Engineer: The target is the bacterial IS66 family accessory protein TnpB: MLSPTAHVQIYIAVDAVDMRKGFDGLAAVVRQQLRREPMSGELFVFLNRHRDRVKILYWDRSGWVIFYKRLERGSFKLPARPEPGQRALQLDAAELALLLEGIDLADAKRRPRWVPGSRRGALDPRANA
The starting design is an antibody Fv: VH: EVQLQQSGPVLVKPGASVKISCKASGYTFTDDNMHWVRQSNGKSLEWIGRIYLGDGETSYKHNFKDKASLTVDKSSSTAYMELHSLTSEDSAVYYCARRAGLYWGQGTTLTVSS VL: QAVVTQESALTTSPGETVTLTCRSSTGAITPLNNANWVQEKPDHLFTGLIAGTIDRVPGVPARFSGSLIGDKAALTITGAQTEDEAIYFCALIYRRAWVFGGGTKLTVL

Predicted structure:
């Protein structure tokens, strides 16, 4: 399970990426589209077009890491609705954890679908920052 | 095309509350944020907060958290800002804006005077 | 508490290129600050010019462009026109809150 420290900066790209991109392909997206350093130790989160797959690229001191998850049901949602022209959104660790849970059909009656944009205030402890 | 029509100018005494409306037309109301901004003392702009029109979720600039309350009525395509415990320092022109400032309402002048 | 700083006033002439800047008290401006530029003309007429640091709003004349220059966001008017005389505000996002600069009064003589 991916468990970033509270101090790690986490960014999710607004635009979908092709999940065939590996380490170098995703690092190029970070440099070119987000204008950040992919070897910084920050976490860079990418969704595919259908939003059923997530890749997280980061550099740990020992090498490149890609965390890759596919939801069997439902879809990943951006944690907030981006403003016009926004290319990435910043997350905290709690928001990343909520993103990664996705939708579980077995829990559909008992807990809400993970929908960061439509319920940000309820799911974001920092809405008034 | 897209228009944001705000309620008219308001003159009130200190301590009062006021509710400013912002009616949207010519566009889908519910899939956007509505931002509220004020302009006081000649030219300064201050962001007050925003409301997501789809579910009414709000966020506020810290210093406006107890001053402003944002709501939405989807059936009338109208967003509201209520301002509380008004003082002369709250005298300003208040704007609604959508699409991160792409479209602005015409402004509502608020005068707080004894 | 972030402070967004702009030139208080600039003067240019018709046909000249002028660049307005926007600086953050928290450090270098990046694409994550999502710099927006808004024009205020007389009678409180506000028009969005640039969203997302570089994206010209549809219908805005091509002479307006947004960029990052060094640590700052910039609005460049290439070939200024007399109708460009206005007040220009920069706004930056810090996480989920917008902060406006003090505005730059552009005079076109």
């Amino acid at each position: 399970m991916l468990s970033p420290t509270a101090h790690v900066q986490i960014y999710i790209a607004v635009d979908a990426v092709d999940m065939r991109k590996g380490f170098d392909g995703l690092a190029a997206v970070v440099r070119q589209q987000l204008r950040r350093e992919p070897m910084s130790g920050e976490l860079f989160v990418f969704l595919n077009r259908h939003r059923d797959r997530v890749k997280i690229l980061y550099w740990d001191r020992s090498g490149w890491v890609i965390f890759y998850k596919r939801l069997e049901r439902g879809s990943f949602k951006l944690p907030a609705r981006p403003e016009p022209g926004q290319r990435a959104l910043q997350l905290d660790a709690a928001e990343l954890a909520l993103l990664l849970e996705g939708i579980d059909l077995a829990d559909a009656k008992r807990r809400p679908r993970w929908v960061p944009g439509s319920r940000r205030g309820a799911l974001d402890p920092r809405a008034n920052a | 095309e897209v228009q944001l029509q705000q309620s008219g100018p308001v003159l009130v005494k200190p301590g009062a509350s006021v509710k400013i409306s912002c009616k949207a037309s010519g566009y889908t109301f519910t899939d956007d944020n509505m931002h509220w901004v004020r302009q006081s003392n000649g030219k300064s702009l201050e962001w007050i907060g925003r409301i997501y029109l789809g579910d009414g979720e709000t966020s506020y600039k810290h210093n406006f958290k107890d001053k402003a309350s944002l709501t939405v009525d989807k059936s009338s395509s109208t967003a509201y800002m209520e301002l509380h415990s008004l003082t002369s320092e709250d005298s300003a022109v208040y704007y609604c804006a959508r699409r991160a400032g792409l479209y602005w309402g015409q402004g509502t002048t608020l005068t707080v005077s004894s | 508490q972030a402070v967004v700083t702009q030139e208080s006033a600039l003067t240019t002439s018709p046909g000249e290129t002028v660049t307005l800047t926007c600086r953050s008290s928290t450090g270098a401006i990046t694409p994550l600050n999502n710099a927006n530029w808004v024009q205020e003309k007389p009678d409180h007429l506000f028009t969005g010019l640039i969203a997302g640091t570089i994206d010209r709003v549809p219908g805005v004349p091509a002479r307006f462009s947004g960029s990052l220059i060094g640590d700052k966001a910039a609005l460049t008017i290439t070939g200024a026109q007399t109708e460009d005389e206005a007040i220009y505000f920069c706004a930056l996002i810090y996480r989920r809150a917008w902060v406006f600069g003090g505005g730059t009064k552009l005079t076109v003589l």
How does it sit?

Analyst: Numbering each chain sequentially, target Glu83 hydrogen-bonds to heavy-chain His35 and lies against heavy-chain Ala100 and light-chain Ile93 and Trp98. Light-chain CDR-L1 reaches target Arg35 and Arg36, while CDR-L3 meets target Asp92 and Glu95. All structures and binding effects here are predictions and may be mistaken.

Engineer: What does light-chain arginine 95 to serine do?

Analyst: Arg95 forms salt bridges with target Asp92 and Glu95. The mutant scores below the parent sequence and has no reliable pose. Losing the charge pairing probably matters.

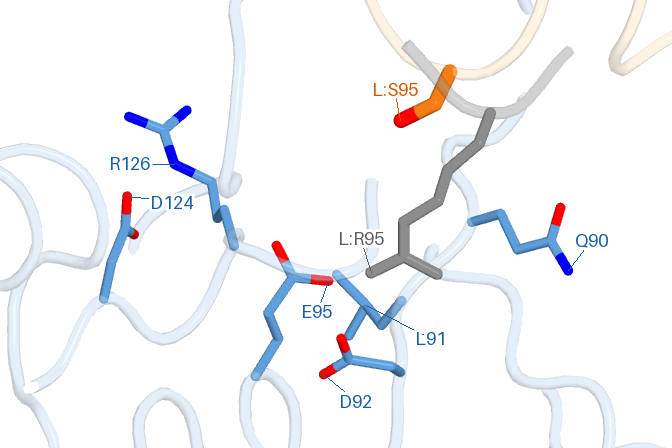
Light-chain arginine 95 to serine near target Asp92 and Glu95, with the old side chain gray, the new one orange and target residues blue. Only one of the repeated predictions is pictured each time, with dashes for its possible hydrogen bonds; only those that persist from model to model count as bonds in the text.

Engineer: And heavy-chain aspartate 31 to glycine with alanine 100 to valine?

Analyst: Asp31 has no consistent target contact, and Ala100 rests against target Glu83. The pair underperforms in silico, with uncertain placement. Valine might crowd the glutamate, but either substitution could be responsible.

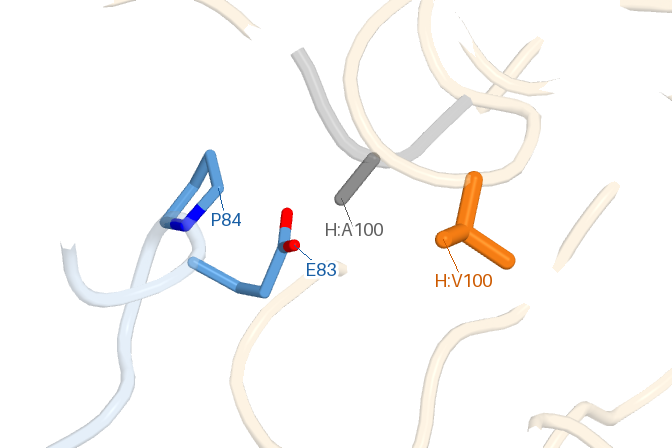
Heavy-chain alanine 100 to valine, overlaid on the parent pose beside target Glu83 and Pro84.

Engineer: What about heavy-chain alanine 100 to lysine with light-chain arginine 95 to lysine?

Analyst: These touch target Glu83 and the Asp92–Glu95 pair, respectively. The mutant is predicted to bind far worse, and no dependable pose emerges. Lysine may be too large at 100 or a poor replacement for arginine's forked tip at 95.

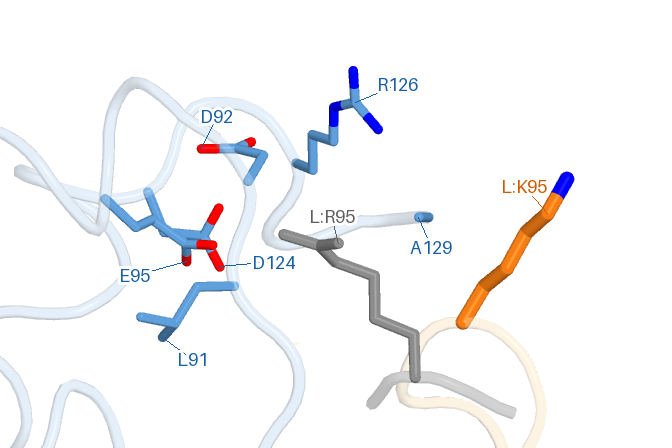
Light-chain arginine 95 to lysine, overlaid on the parent pose near target Asp92 and Glu95.

Engineer: Light-chain arginine 95 to histidine?

Analyst: This replaces the same two salt bridges and is predicted to be damaging, again leaving the pose unresolved. Histidine is shorter and mostly neutral, so, like serine, it probably cannot satisfy the acidic pair.

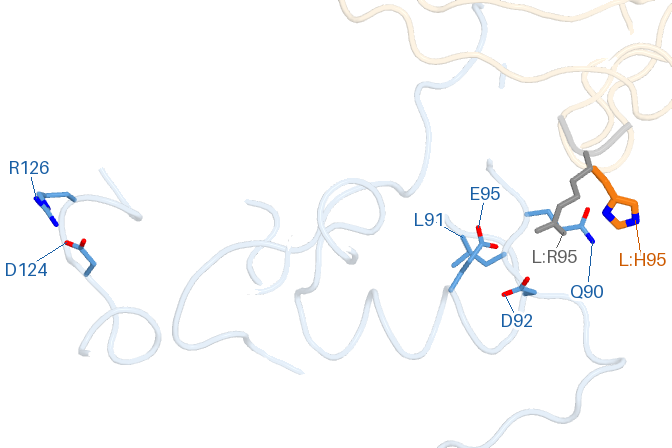
Light-chain arginine 95 to histidine near target Asp92 and Glu95.

Engineer: How about heavy-chain arginine 99 to proline with light-chain isoleucine 93 to serine?

Analyst: Arg99 lies against target Pro84, and Ile93 against target Glu83. The modelled interface deteriorates sharply, with no trustworthy placement. Proline could distort CDR-H3 and serine could leave a gap, but their effects are inseparable here.

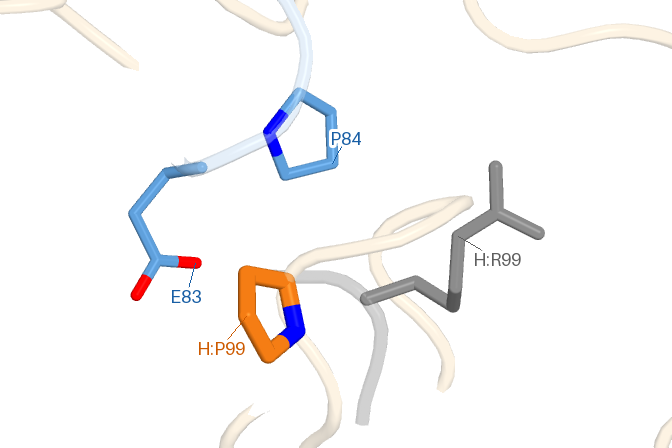
Heavy-chain arginine 99 to proline, overlaid on the parent pose near target Glu83 and Pro84.

Engineer: What happens with light-chain leucine 32 to valine?

Analyst: Leu32, in CDR-L1, contacts target Tyr11, Arg36 and Ala88. The modelled interface improves greatly, making this the parent sequence. The pose shifts: Val32 keeps Tyr11 and Arg36, light-chain Thr30 hydrogen-bonds to target Arg36, and light-chain Pro31 reaches target Leu34. The shorter side chain may let the loop settle closer. Heavy-chain Ala100 loses its contact and light-chain Arg95 its salt bridges, so those seem dispensable in this pose.

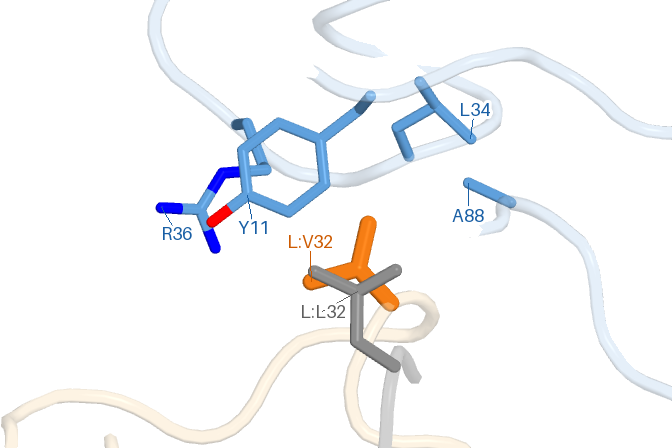
Light-chain leucine 32 to valine among target Tyr11, Leu34, Arg36 and Ala88.

Engineer: And light-chain asparagine 34 to leucine?

Analyst: Asn34 lies against target Gln86 and hydrogen-bonds to its backbone. The mutant scores far below the parent sequence. Leucine touches target Gly85 and Gln86 but cannot make that bond, likely leaving a backbone group unsatisfied. Light-chain Val32 also loses target Arg36, and the returning salt bridges of light-chain Arg95 do not compensate.

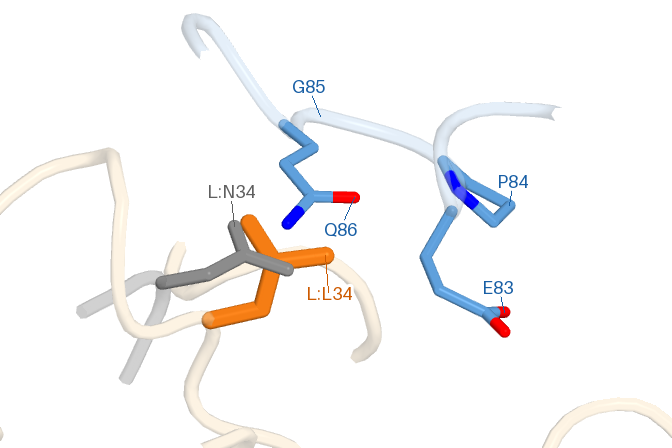
Light-chain asparagine 34 to leucine beside target Pro84, Gly85 and Gln86.

Engineer: Heavy-chain arginine 99 to proline with light-chain valine 32 back to leucine?

Analyst: Arg99 only grazes target Pro84, while Val32 meets target Tyr11 and Arg36. This mutant is predicted to bind worse. Pro99 contacts target Glu83 and Pro84, and Leu32 adds target Leu34 and Ala88, but light-chain Thr30, Pro31 and Arg96 each lose packing. That fits the earlier preference for valine, although proline may contribute.

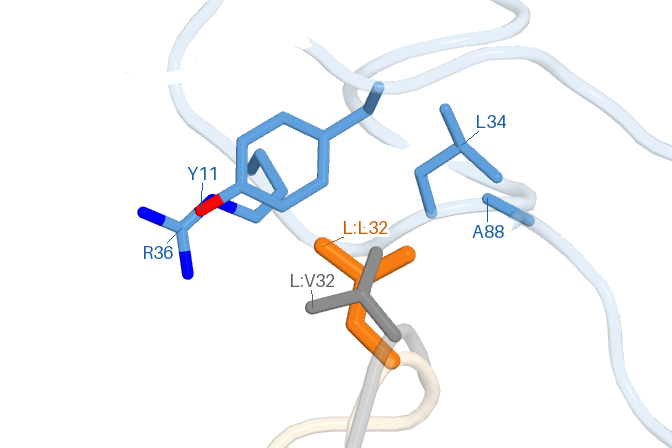
Light-chain valine 32 to leucine among target Tyr11, Leu34, Arg36 and Ala88.

Engineer: What of heavy-chain aspartate 55 to tryptophan with light-chain proline 31 to leucine?

Analyst: Asp55 has no lasting contact, and Pro31 touches target Leu34, Arg35 and Arg87. The combination outperforms in silico and becomes the parent sequence. Trp55 reaches target Ala106 and Arg110. Leu31 keeps proline's contacts and adds a backbone-to-backbone hydrogen bond with target Leu34, plausibly through the amide hydrogen that proline lacks. Light-chain Gly52 and Ile54 also engage target Arg87. Neither substitution can take sole credit.

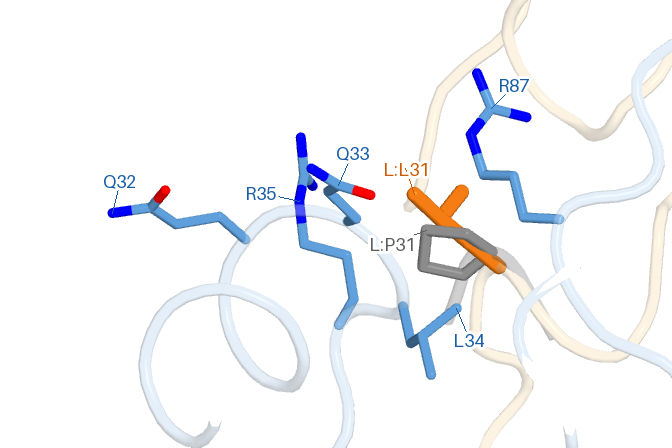
Light-chain proline 31 to leucine near target Leu34, Arg35 and Arg87.

Engineer: Light-chain threonine 30 to serine?

Analyst: Thr30 lies against target Arg35 and Arg36, hydrogen-bonding to the latter. The substitution is predicted to be tolerated, without a clear gain, so threonine stays. Serine preserves these contacts, suggesting the methyl group adds little.

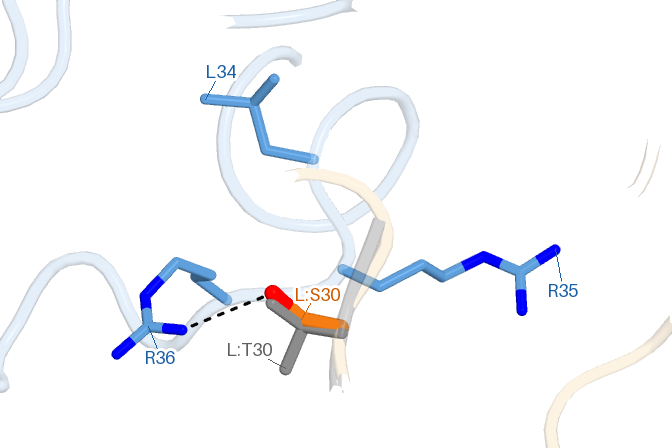
Light-chain threonine 30 to serine beside target Arg35 and Arg36.

Engineer: And heavy-chain asparagine 33 to tyrosine?

Analyst: In the parent sequence, Asn33 hydrogen-bonds to target Glu83. The substitution is predicted to be advantageous and is carried forward. Tyr33 instead lies against target Arg81, heavy-chain Tyr52 regains a hydrogen bond to that arginine, and heavy-chain Arg50 forms a salt bridge with target Glu83. Aromatic rings suit arginine's flat, charged end, and these gains apparently outweigh the lost bonds, including one from light-chain Arg96 to the backbone of target Gln90.

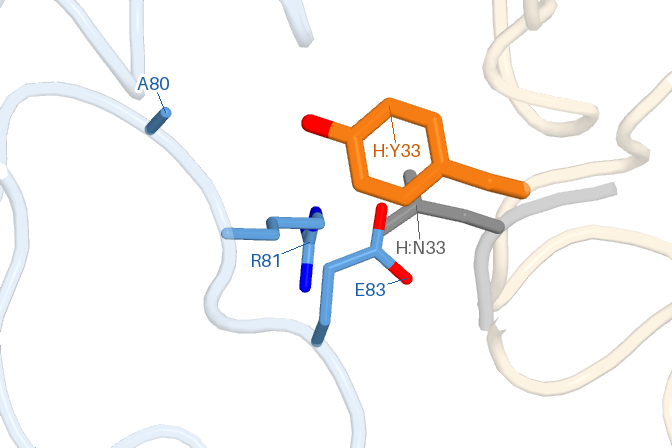
Heavy-chain asparagine 33 to tyrosine near target Arg81 and Glu83.

Engineer: What about heavy-chain tyrosine 52 to phenylalanine with alanine 100 to glycine?

Analyst: Tyr52 packs against and hydrogen-bonds to target Arg81, and Ala100 touches target Glu83. The mutant scores level with the parent sequence, which stands. Phe52 keeps the packing without the bond, while Gly100 only brushes target Glu83 and Pro84. The ring may matter more than its hydroxyl.

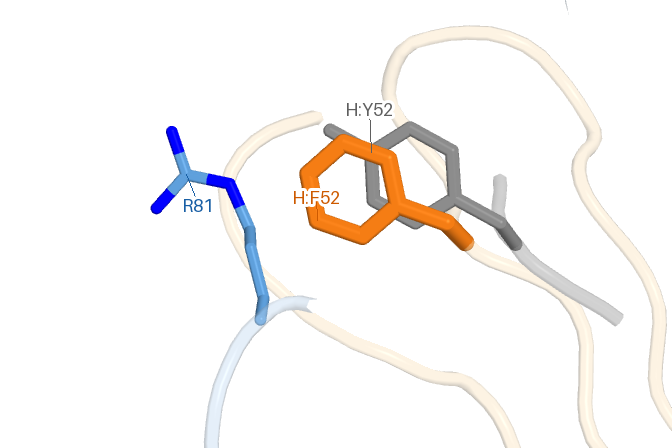
Heavy-chain tyrosine 52 to phenylalanine beside target Arg81.

Engineer: Heavy-chain tryptophan 55 to tyrosine?

Analyst: Trp55 now rests on target Arg81. The modelled interface fares about the same, and tryptophan remains. Tyrosine makes only marginal contact with that arginine, so close packing here seems optional.

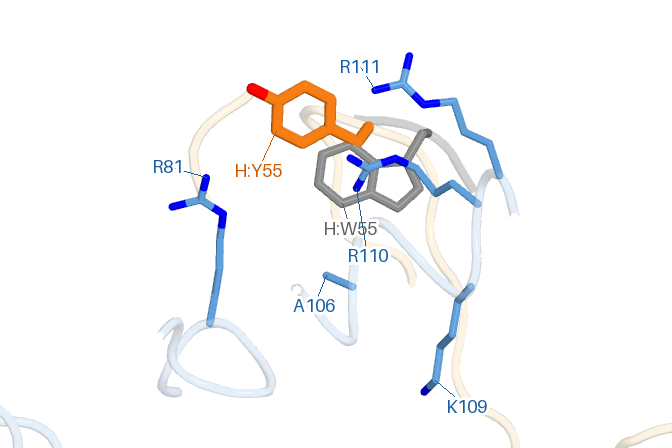
Heavy-chain tryptophan 55 to tyrosine near target Arg81, Ala106 and Arg110.

Engineer: And heavy-chain glutamate 57 to aspartate?

Analyst: Glu57 has no persistent target contact. The substitution is neutral in silico and is not kept. Aspartate just skims target Arg110, consistent with a peripheral position.

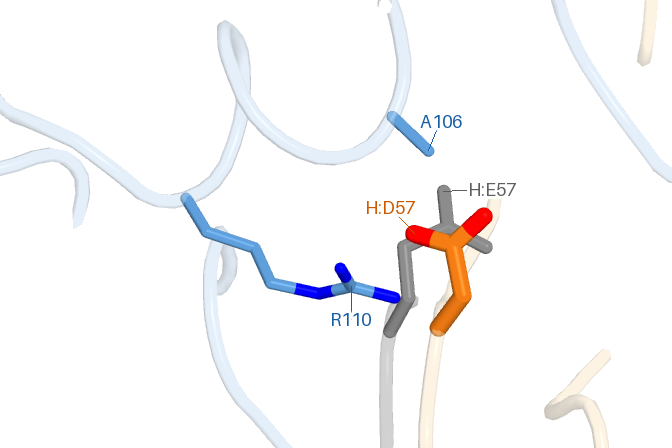
Heavy-chain glutamate 57 to aspartate near target Ala106 and Arg110, with the parent overlaid on the mutant's pose.

Engineer: Heavy-chain arginine 50 to lysine?

Analyst: Arg50 pairs with target Glu83. The mutant is predicted to bind about as well, so the parent sequence is unchanged. Lysine keeps the salt bridge, suggesting that positive charge suffices. As in the previous two mutants, light-chain Asn34 loses its bond to the target Gln86 backbone without evident cost, so that bond alone may not explain leucine's penalty there.

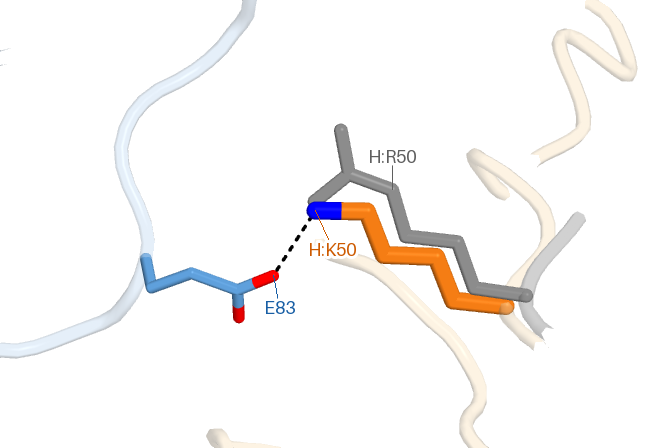
Heavy-chain arginine 50 to lysine beside target Glu83.

Engineer: Which design is best overall?

Analyst: It carries light-chain Leu31 and Val32 with heavy-chain Tyr33 and Trp55, and scores far above the start with a confidently predicted interface: VH: EVQLQQSGPVLVKPGASVKISCKASGYTFTDDYMHWVRQSNGKSLEWIGRIYLGWGETSYKHNFKDKASLTVDKSSSTAYMELHSLTSEDSAVYYCARRAGLYWGQGTTLTVSS VL: QAVVTQESALTTSPGETVTLTCRSSTGAITLVNNANWVQEKPDHLFTGLIAGTIDRVPGVPARFSGSLIGDKAALTITGAQTEDEAIYFCALIYRRAWVFGGGTKLTVL

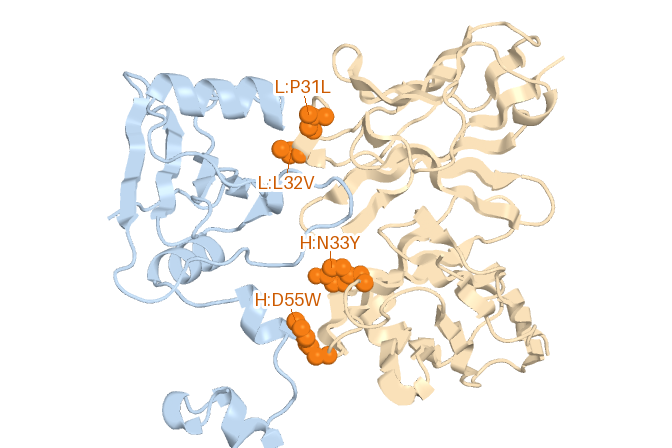
The final complex, with the target pale blue, the binder pale orange and side chains that differ from the start as orange spheres.

Engineer: So what does this target want?

Analyst: The predictions favor a close-fitting light-chain CDR-L1 against target Tyr11 and Leu34 through Arg36: threonine or serine at 30, a backbone hydrogen-bond donor at 31, and compact valine at 32. Light-chain Asn34 suits the target backbone around Gln86, and light-chain Arg95 and Arg96 meet the acidic Asp92–Glu95 patch in the best design. Heavy-chain aromatics at 33 and 52 suit target Arg81, while target Glu83 takes heavy-chain His35 and a positive residue at 50.

They disfavor leucine at light-chain 32 or 34 and, at least in the starting pose, replacing light-chain Arg95. Proline at heavy-chain 99 and larger residues at heavy-chain 100 also warrant caution, though each appears only alongside another substitution.